User: The target is a YCII-related domain-containing protein from Actinomycetes, and the binder is a 65-residue minibinder.

Target sequence: MQYCLLMHYQEGPEAGLSEEDMAPARAAFARYADDLDAAGVLIGTQVLQSASATTTYTARNGKPEIQDGPFAETRERLGGVFVIDVPDLDAALQWAGRCPAAQWGSVEVRPVAVTYARGTGWYTP

Starting binder: SADPDVLDFLQRLLKVQQRMLKELDAHHAKHGGESDEAEREYREERARLLKMIRLLQNMIKAMLQ

Folding the sequences together gives this model.
Amino acid sequence: MQYCLLMHYQEGPEAGLSEEDMAPARAAFARYADDLDAAGVLIGTQVLQSASATTTYTARNGKPEIQDGPFAETRERLGGVFVIDVPDLDAALQWAGRCPAAQWGSVEVRPVAVTYARGTGWYTP
Amino acid sequence: SADPDVLDFLQRLLKVQQRMLKELDAHHAKHGGESDEAEREYREERARLLKMIRLLQNMIKAMLQ
């Protein structure tokens, strides 16, 4: 089964951290990705740019609107995702507990319903 | 098991929050009481910093055991 591990945390600069202060966190995430890959469970990861680089588009009631910034203002921002292929939720939660983001933020664990792949189209993972 | 990079990051974060609390209290000692809104903002920010400091201290302590 595939699971998304959605990482939410306060961004380093908002917490008062310098680039040097954030280097250990980046090293921890790099090692985590290597551990997932070595275990053969890593499907992919996307680490997002700052929420300040976000543009939000809506077209409710046929009225297009463009907003700088994320849809909602929160202290913990969506920072990235790991997609993993593991036997069950218990296995996914073990990996979530090892995720660095679990220590100073939170990890939302959600099973993948369907995925789209270029060349293949829609499939259930 | 304690990831040394996670521990290092948490210790850096703790140090920054403690510095921010010191600076907040020093500023309030010089300029506090100017308005009810300013006093409320001080109390709210101070409570937020103290909560984060306590959480970080507890997590770091647990990782070092």

Where does the binder sit?

Advisor: It lies against a mostly helical site that includes the target's Ala15 to Arg31 stretch, Gln103 and Trp104, with Arg75 on a nearby loop. Binder helix 1 makes most of the contacts. All structures and binding outcomes here are computed predictions, with no laboratory measurement behind them.

User: The starting design is our reference until something beats it. Its Asp5, in helix 1, touches the target's Pro24 and Ala28 and forms a salt bridge with Arg31. Is binding worse or better with aspartate 5 to asparagine?

Advisor: Neither; predicted binding is unchanged. Asn5 keeps the target's Pro24 and Ala28 and adds Ala27, but loses the salt bridge, while binder Val6 leaves the target's Pro100. The charge at position 5 seems dispensable.

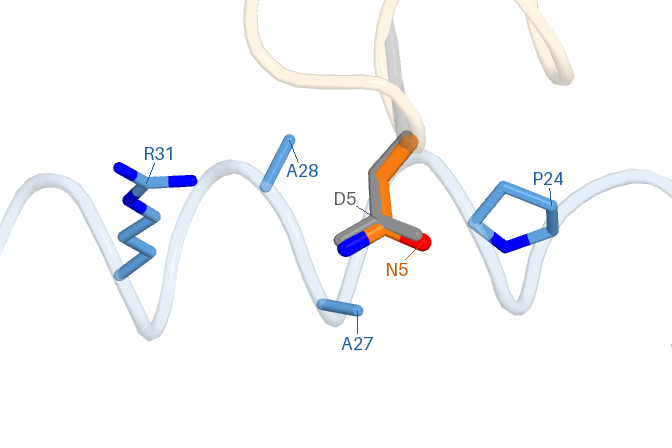
Aspartate 5 to asparagine, with the old side chain gray, the new one orange, and target Pro24, Ala27, Ala28 and Arg31 blue. Here and below, any dashes link polar atoms that lie close in one sampled model; a bond that most other predictions lack is treated as absent in the text.

User: Binder Leu10, in helix 1, rests against the target's Gln103 and Trp104. Is binding enhanced by leucine 10 to tyrosine?

Advisor: No, it is predicted to diminish. The variant has no reliable placement on the target, so its contacts are unknown. The ring may be too bulky for the space leucine fills.

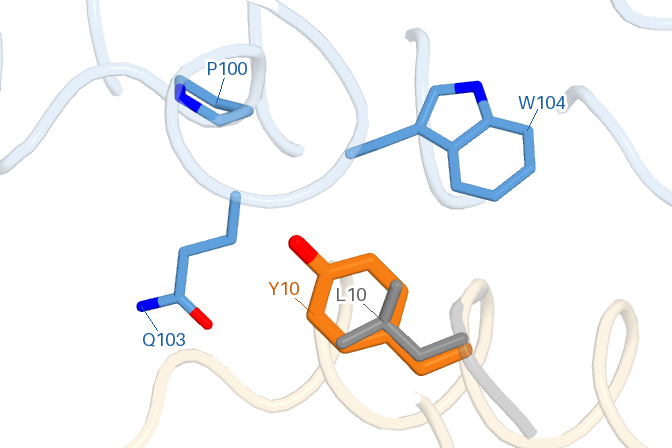
Leucine 10 to tyrosine, with target Pro100, Gln103 and Trp104.

User: Arg12, in binder helix 1, lies against the target's Asp21 and forms a salt bridge with it. Is arginine 12 to alanine going to make binding worse?

Advisor: Yes, worse in the prediction, with no dependable bound arrangement. Alanine has neither the charge nor the reach to pair with that aspartate, which probably explains the loss.

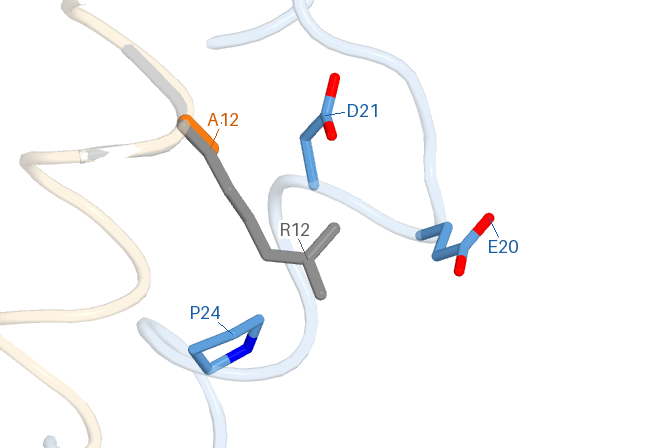
Arginine 12 to alanine, with target Glu20, Asp21 and Pro24.

User: Back at binder Leu10, beside the target's Gln103 and Trp104, does leucine 10 to lysine improve recognition?

Advisor: No, predicted recognition worsens, and the binder's position is uncertain. Partly burying a charge is likely costly. Together with the tyrosine result, this suggests a spot suited to a medium-sized nonpolar side chain.

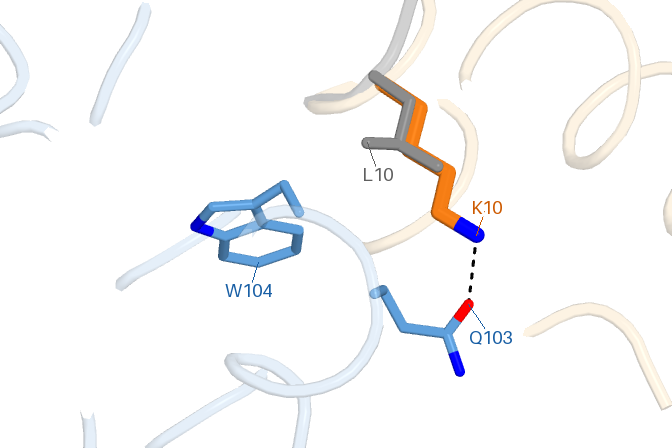
Leucine 10 to lysine, with target Gln103 and Trp104.

User: Binder Asp5 meets the target's Pro24, Ala28 and Arg31. Should aspartate 5 to valine go into affinity maturation?

Advisor: No; it is predicted to undermine binding, and no trustworthy complex emerges. Asparagine also removes the charge and is tolerated, so the trouble may be valine's lack of polarity or its branched shape, which suits helices poorly.

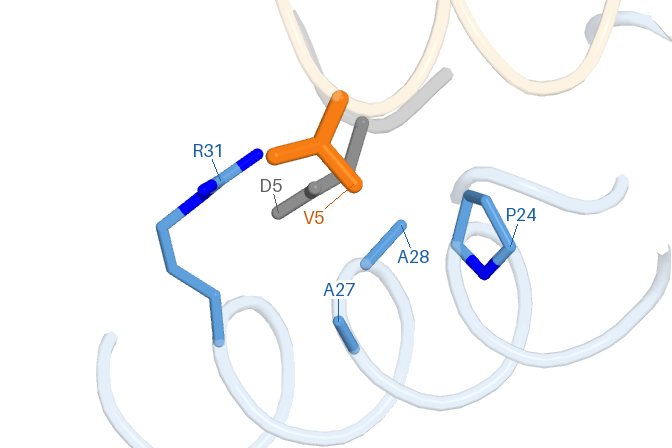
Aspartate 5 to valine, with target Pro24, Ala27, Ala28 and Arg31.

User: Is binding worse or better with arginine 12 to phenylalanine, which replaces the binder's partner for target Asp21?

Advisor: Worse, by the prediction, and the ring's contacts cannot be assigned. Bulk alone apparently does not substitute for arginine's pairing with a carboxylate.

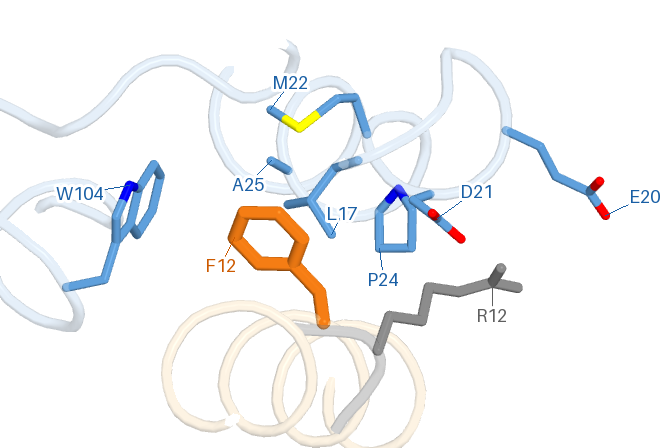
Arginine 12 to phenylalanine, with target residues including Leu17, Asp21 and Trp104.

User: At that same salt bridge to target Asp21, is binding enhanced by arginine 12 to lysine?

Advisor: No, computed binding is diminished, again without a settled placement. Lysine keeps the positive charge, so all three replacements suggest that arginine's length and flat, hydrogen-bonding tip matter.

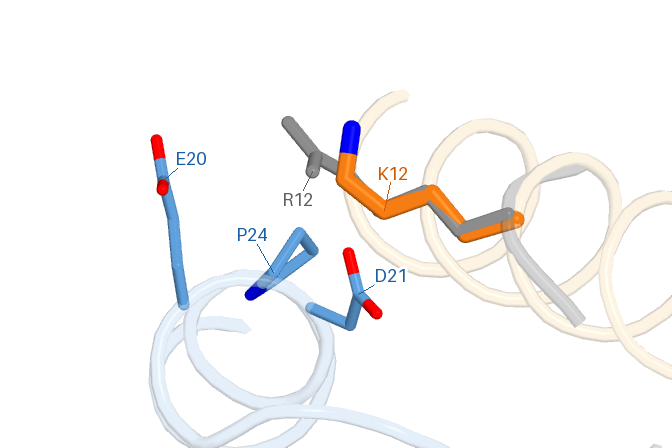
Arginine 12 to lysine, with target Glu20, Asp21 and Pro24.

User: In binder helix 2, Arg48 leans on the target's Arg75, bringing like charges close. Is the arginine 48 to glutamate variant going to bind worse?

Advisor: No, it is expected to bind about equally. Glu48 finds no lasting partner on the target, and binder Val6 loses the target's Pro100. Any relief from repulsion may be offset by lost packing.

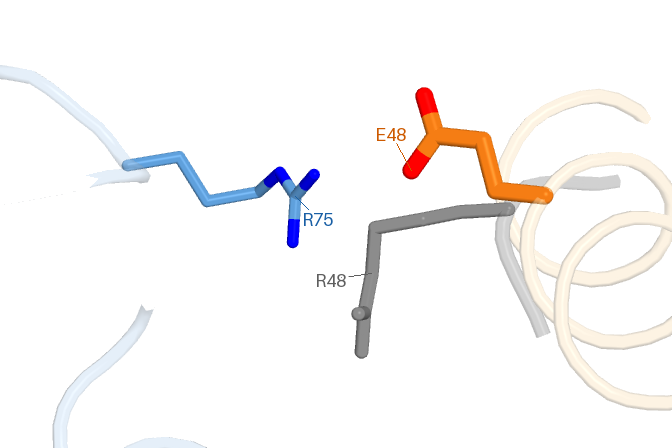
Arginine 48 to glutamate, with target Arg75.

User: Binder Arg19, in helix 1, only grazes the target's Gly16. Does arginine 19 to lysine improve recognition?

Advisor: No; predicted recognition is unaffected. Lys19 makes no consistent contact with the target, so this position seems peripheral.

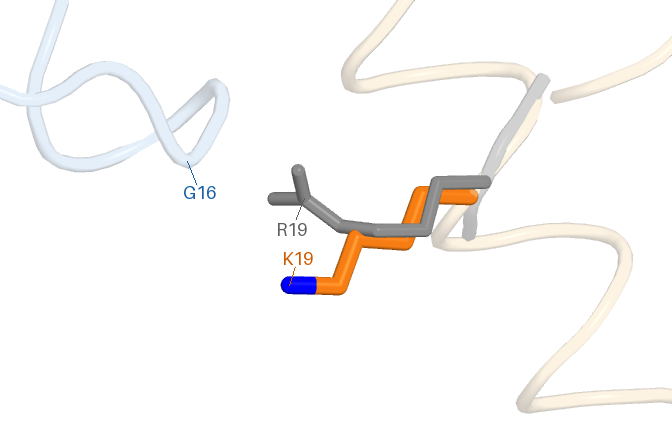
Arginine 19 to lysine, with target Gly16.

User: Binder Leu13, in helix 1, touches the target's Leu17. Is leucine 13 to alanine worth taking forward?

Advisor: It is optional; modelled binding seems unaffected, and the reference stays. Ala13 touches the target's Pro13 instead. Since trimming it costs so little, leucine probably contributes little here.

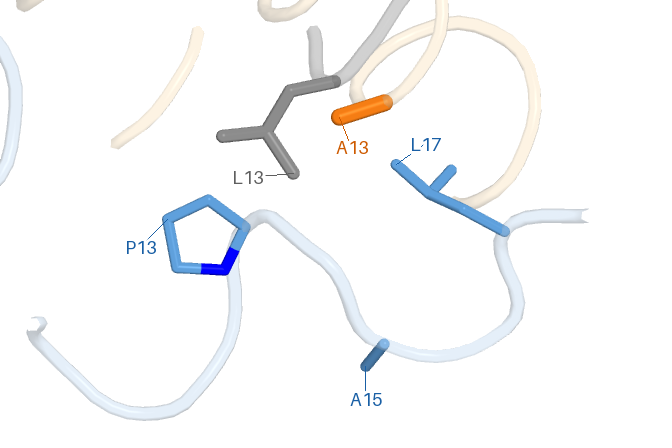
Leucine 13 to alanine, with target Pro13, Ala15 and Leu17.

User: Is binding worse or better with leucine 13 to tyrosine, at that same contact with target Leu17?

Advisor: Far better in the prediction, and this becomes the reference. Tyr13 keeps the target's Leu17, adds Ala15 and Trp104, and hydrogen-bonds to Gln10, although binder Val6 loses the target's Pro100. The ring likely fills space that leucine and alanine leave open, spanning two parts of the site.

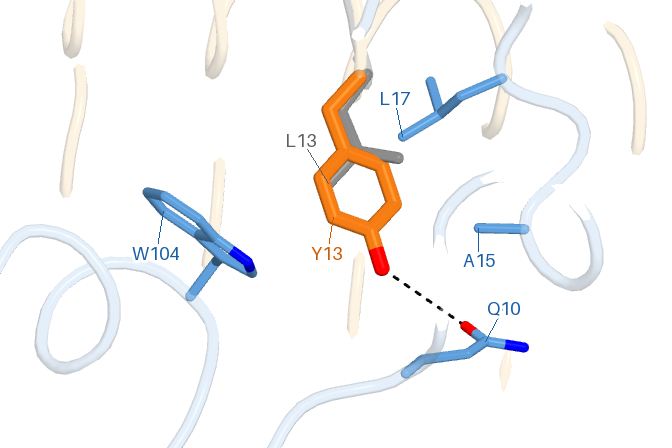
Leucine 13 to tyrosine, with target Gln10, Ala15, Leu17 and Trp104.

User: Leu55, in binder helix 2, just brushes the target's Gln103 and Trp104. With Tyr13 in place, is binding enhanced by leucine 55 to tyrosine?

Advisor: No, predicted binding is essentially unaltered, so Leu55 stays. Tyr55 lies against both target residues and hydrogen-bonds to the Gln103 backbone. These contacts do not explain the lack of gain.

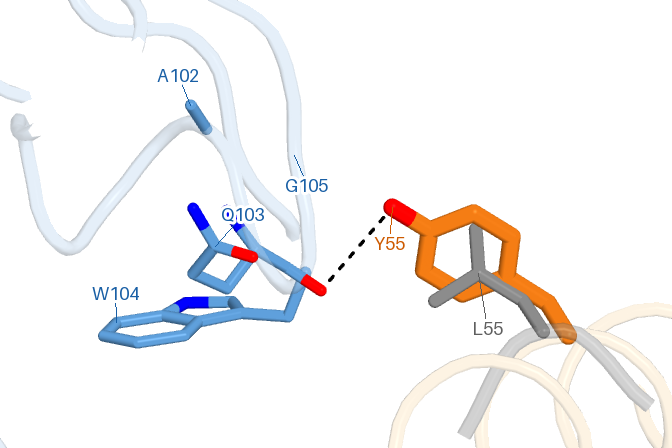
Leucine 55 to tyrosine, with target Ala102, Gln103, Trp104 and Gly105.

User: Binder Phe9, in helix 1, sits among the target's Leu17, Asp21, Met22, Ala25 and Trp104. Is phenylalanine 9 to leucine going to make binding worse?

Advisor: Yes, the prediction is far worse, with no credible bound position. Leucine is still hydrophobic, but probably cannot fill this largely nonpolar pocket as a broad, flat ring does.

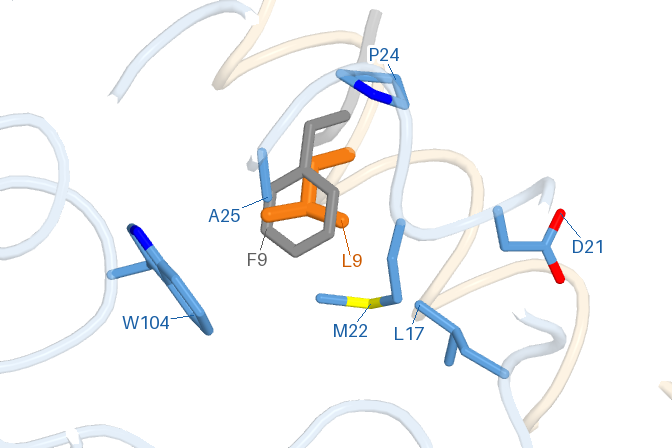
Phenylalanine 9 to leucine, with target Leu17, Asp21, Met22, Ala25 and Trp104.

User: In that same pocket, does changing the binder's phenylalanine 9 to threonine improve recognition?

Advisor: No, predicted recognition worsens greatly, and the new contacts are uncertain. Threonine is smaller still and partly polar. Both rounds point to the phenyl ring as an anchor.

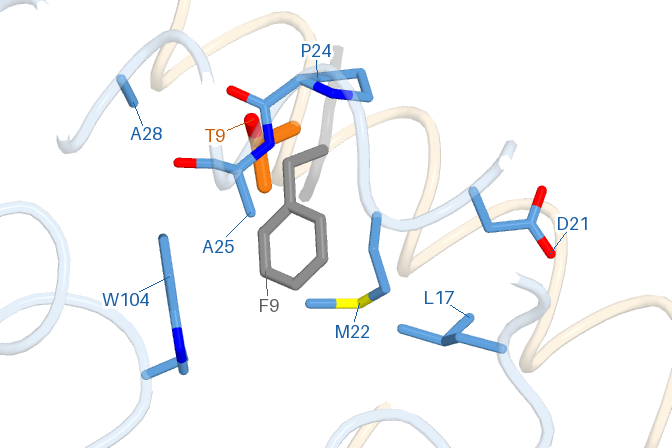
Phenylalanine 9 to threonine, with target residues including Leu17, Met22, Ala25 and Trp104.

User: Binder Met59, in helix 2, rests on the target's Gln103. Should methionine 59 to asparagine go into affinity maturation?

Advisor: Yes; it is predicted to boost binding, and it joins Tyr13 in the reference. Asn59 hydrogen-bonds to the backbone of target Gln103, and binder Val6 regains the target's Pro100. A short amide may suit this accessible backbone better than a long, flexible nonpolar chain.

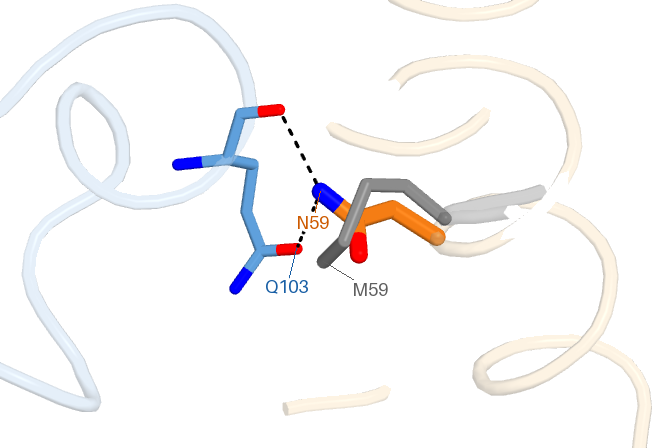
Methionine 59 to asparagine, with target Gln103.

User: In this reference, binder Tyr13 touches the target's Ala15, Leu17 and Trp104, with no hydrogen bond to Gln10. Is binding worse or better with tyrosine 13 to phenylalanine?

Advisor: Neither; computed binding is about the same, and Tyr13 stays. Phe13 touches the same residues, which suggests that tyrosine's advantage over leucine comes from the ring, with little owed to the hydroxyl.

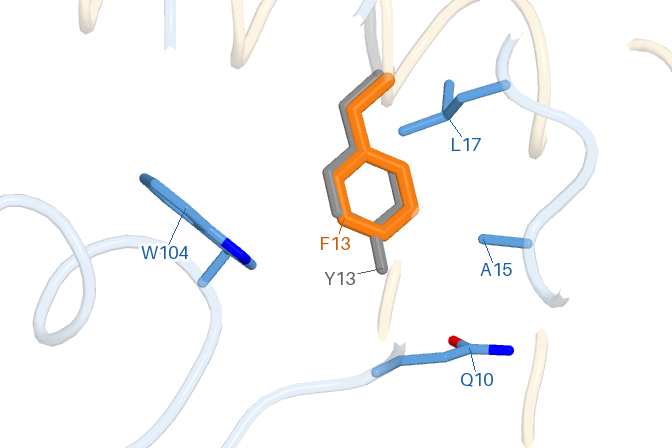
Tyrosine 13 to phenylalanine, with target Gln10, Ala15, Leu17 and Trp104.

User: Binder Met52, in helix 2, hardly reaches the target's Trp104. Is binding enhanced by methionine 52 to glutamine?

Advisor: No, it is essentially unaltered in the prediction, so the change is not kept. Gln52 hydrogen-bonds to the backbone of target Trp104, and binder Leu55 settles against that residue. The new bond may only repay the cost of taking the amide out of water.

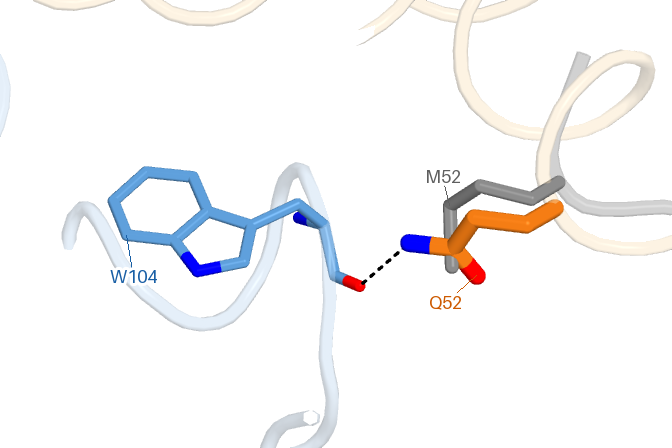
Methionine 52 to glutamine, with target Trp104.

User: Binder Val16, in helix 1, lies against Gly16 and Leu17 in a target loop. Is the valine 16 to leucine variant going to bind worse?

Advisor: Yes, it is expected to bind worse. Leu16 keeps the target's Leu17 but loses Gly16. Farther away, binder Asp5 and Val6 lose the target's Ala28 and Pro100, respectively. The longer side chain may nudge the helix out of its seat.

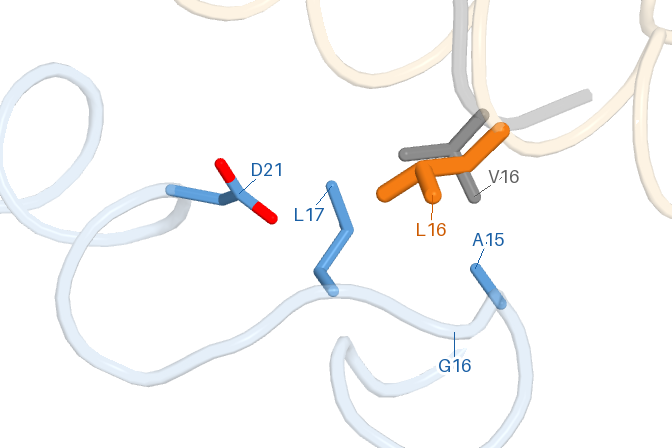
Valine 16 to leucine, with target Ala15, Gly16, Leu17 and Asp21.

User: Binder Arg48 now hydrogen-bonds to the target's Gln10 and still presses against the like-charged Arg75. Does arginine 48 to tyrosine improve recognition?

Advisor: Yes, predicted recognition improves, making this the reference. Tyr48 lies against the target's Gln10 and Arg75 and hydrogen-bonds to Glu76. Binder Lys51 gains a salt bridge to that glutamate, and binder Leu55 meets the target's Trp104. Glutamate at position 48 brings no gain in the starting design, so the benefit probably depends on making contacts as well as removing repulsion.

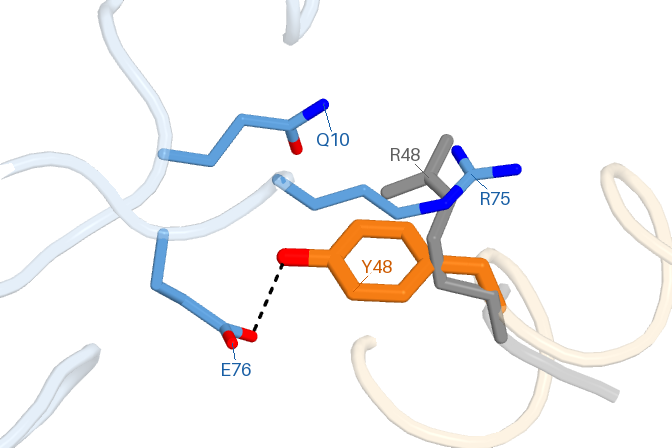
Arginine 48 to tyrosine, with target Gln10, Arg75 and Glu76.

User: Which design ranks highest overall?

Advisor: The one combining leucine 13 to tyrosine, methionine 59 to asparagine and arginine 48 to tyrosine. It is predicted to bind far better than the start, and its interface is modelled with confidence.

Final binder: SADPDVLDFLQRYLKVQQRMLKELDAHHAKHGGESDEAEREYREERAYLLKMIRLLQNNIKAMLQ

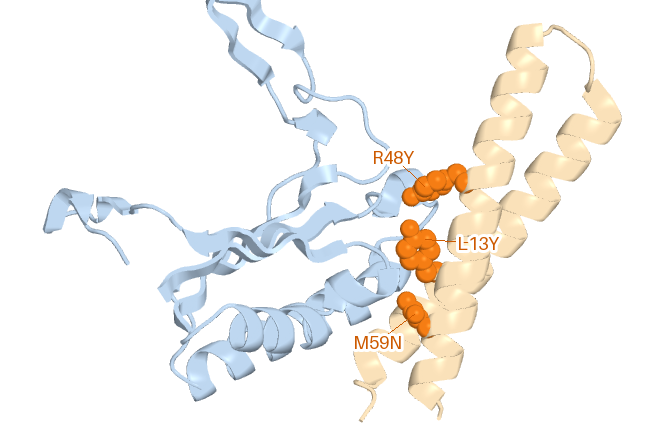
The whole final complex, with the target pale blue, the binder pale orange, and the changed side chains Tyr13, Tyr48 and Asn59 as orange spheres.

User: What does this target want from a binder?

Advisor: On binder helix 1, the predictions favor two aromatic rings against the target's Leu17 and Trp104: phenylalanine at 9, and tyrosine or phenylalanine at 13. Around them they favor leucine at 10, arginine at 12 for the target's Asp21, a compact valine at 16, and aspartate or asparagine at 5. On helix 2, they favor tyrosine at 48 beside the target's Arg75 and Glu76, and asparagine at 59 for the backbone of target Gln103. The changes tried at binder positions 19, 52 and 55 make little predicted difference, even where they add a hydrogen bond.

The predictions argue against shrinking the binder's Phe9, putting a large ring or a positive charge at 10, replacing Arg12 even with lysine, lengthening Val16, or placing valine at 5.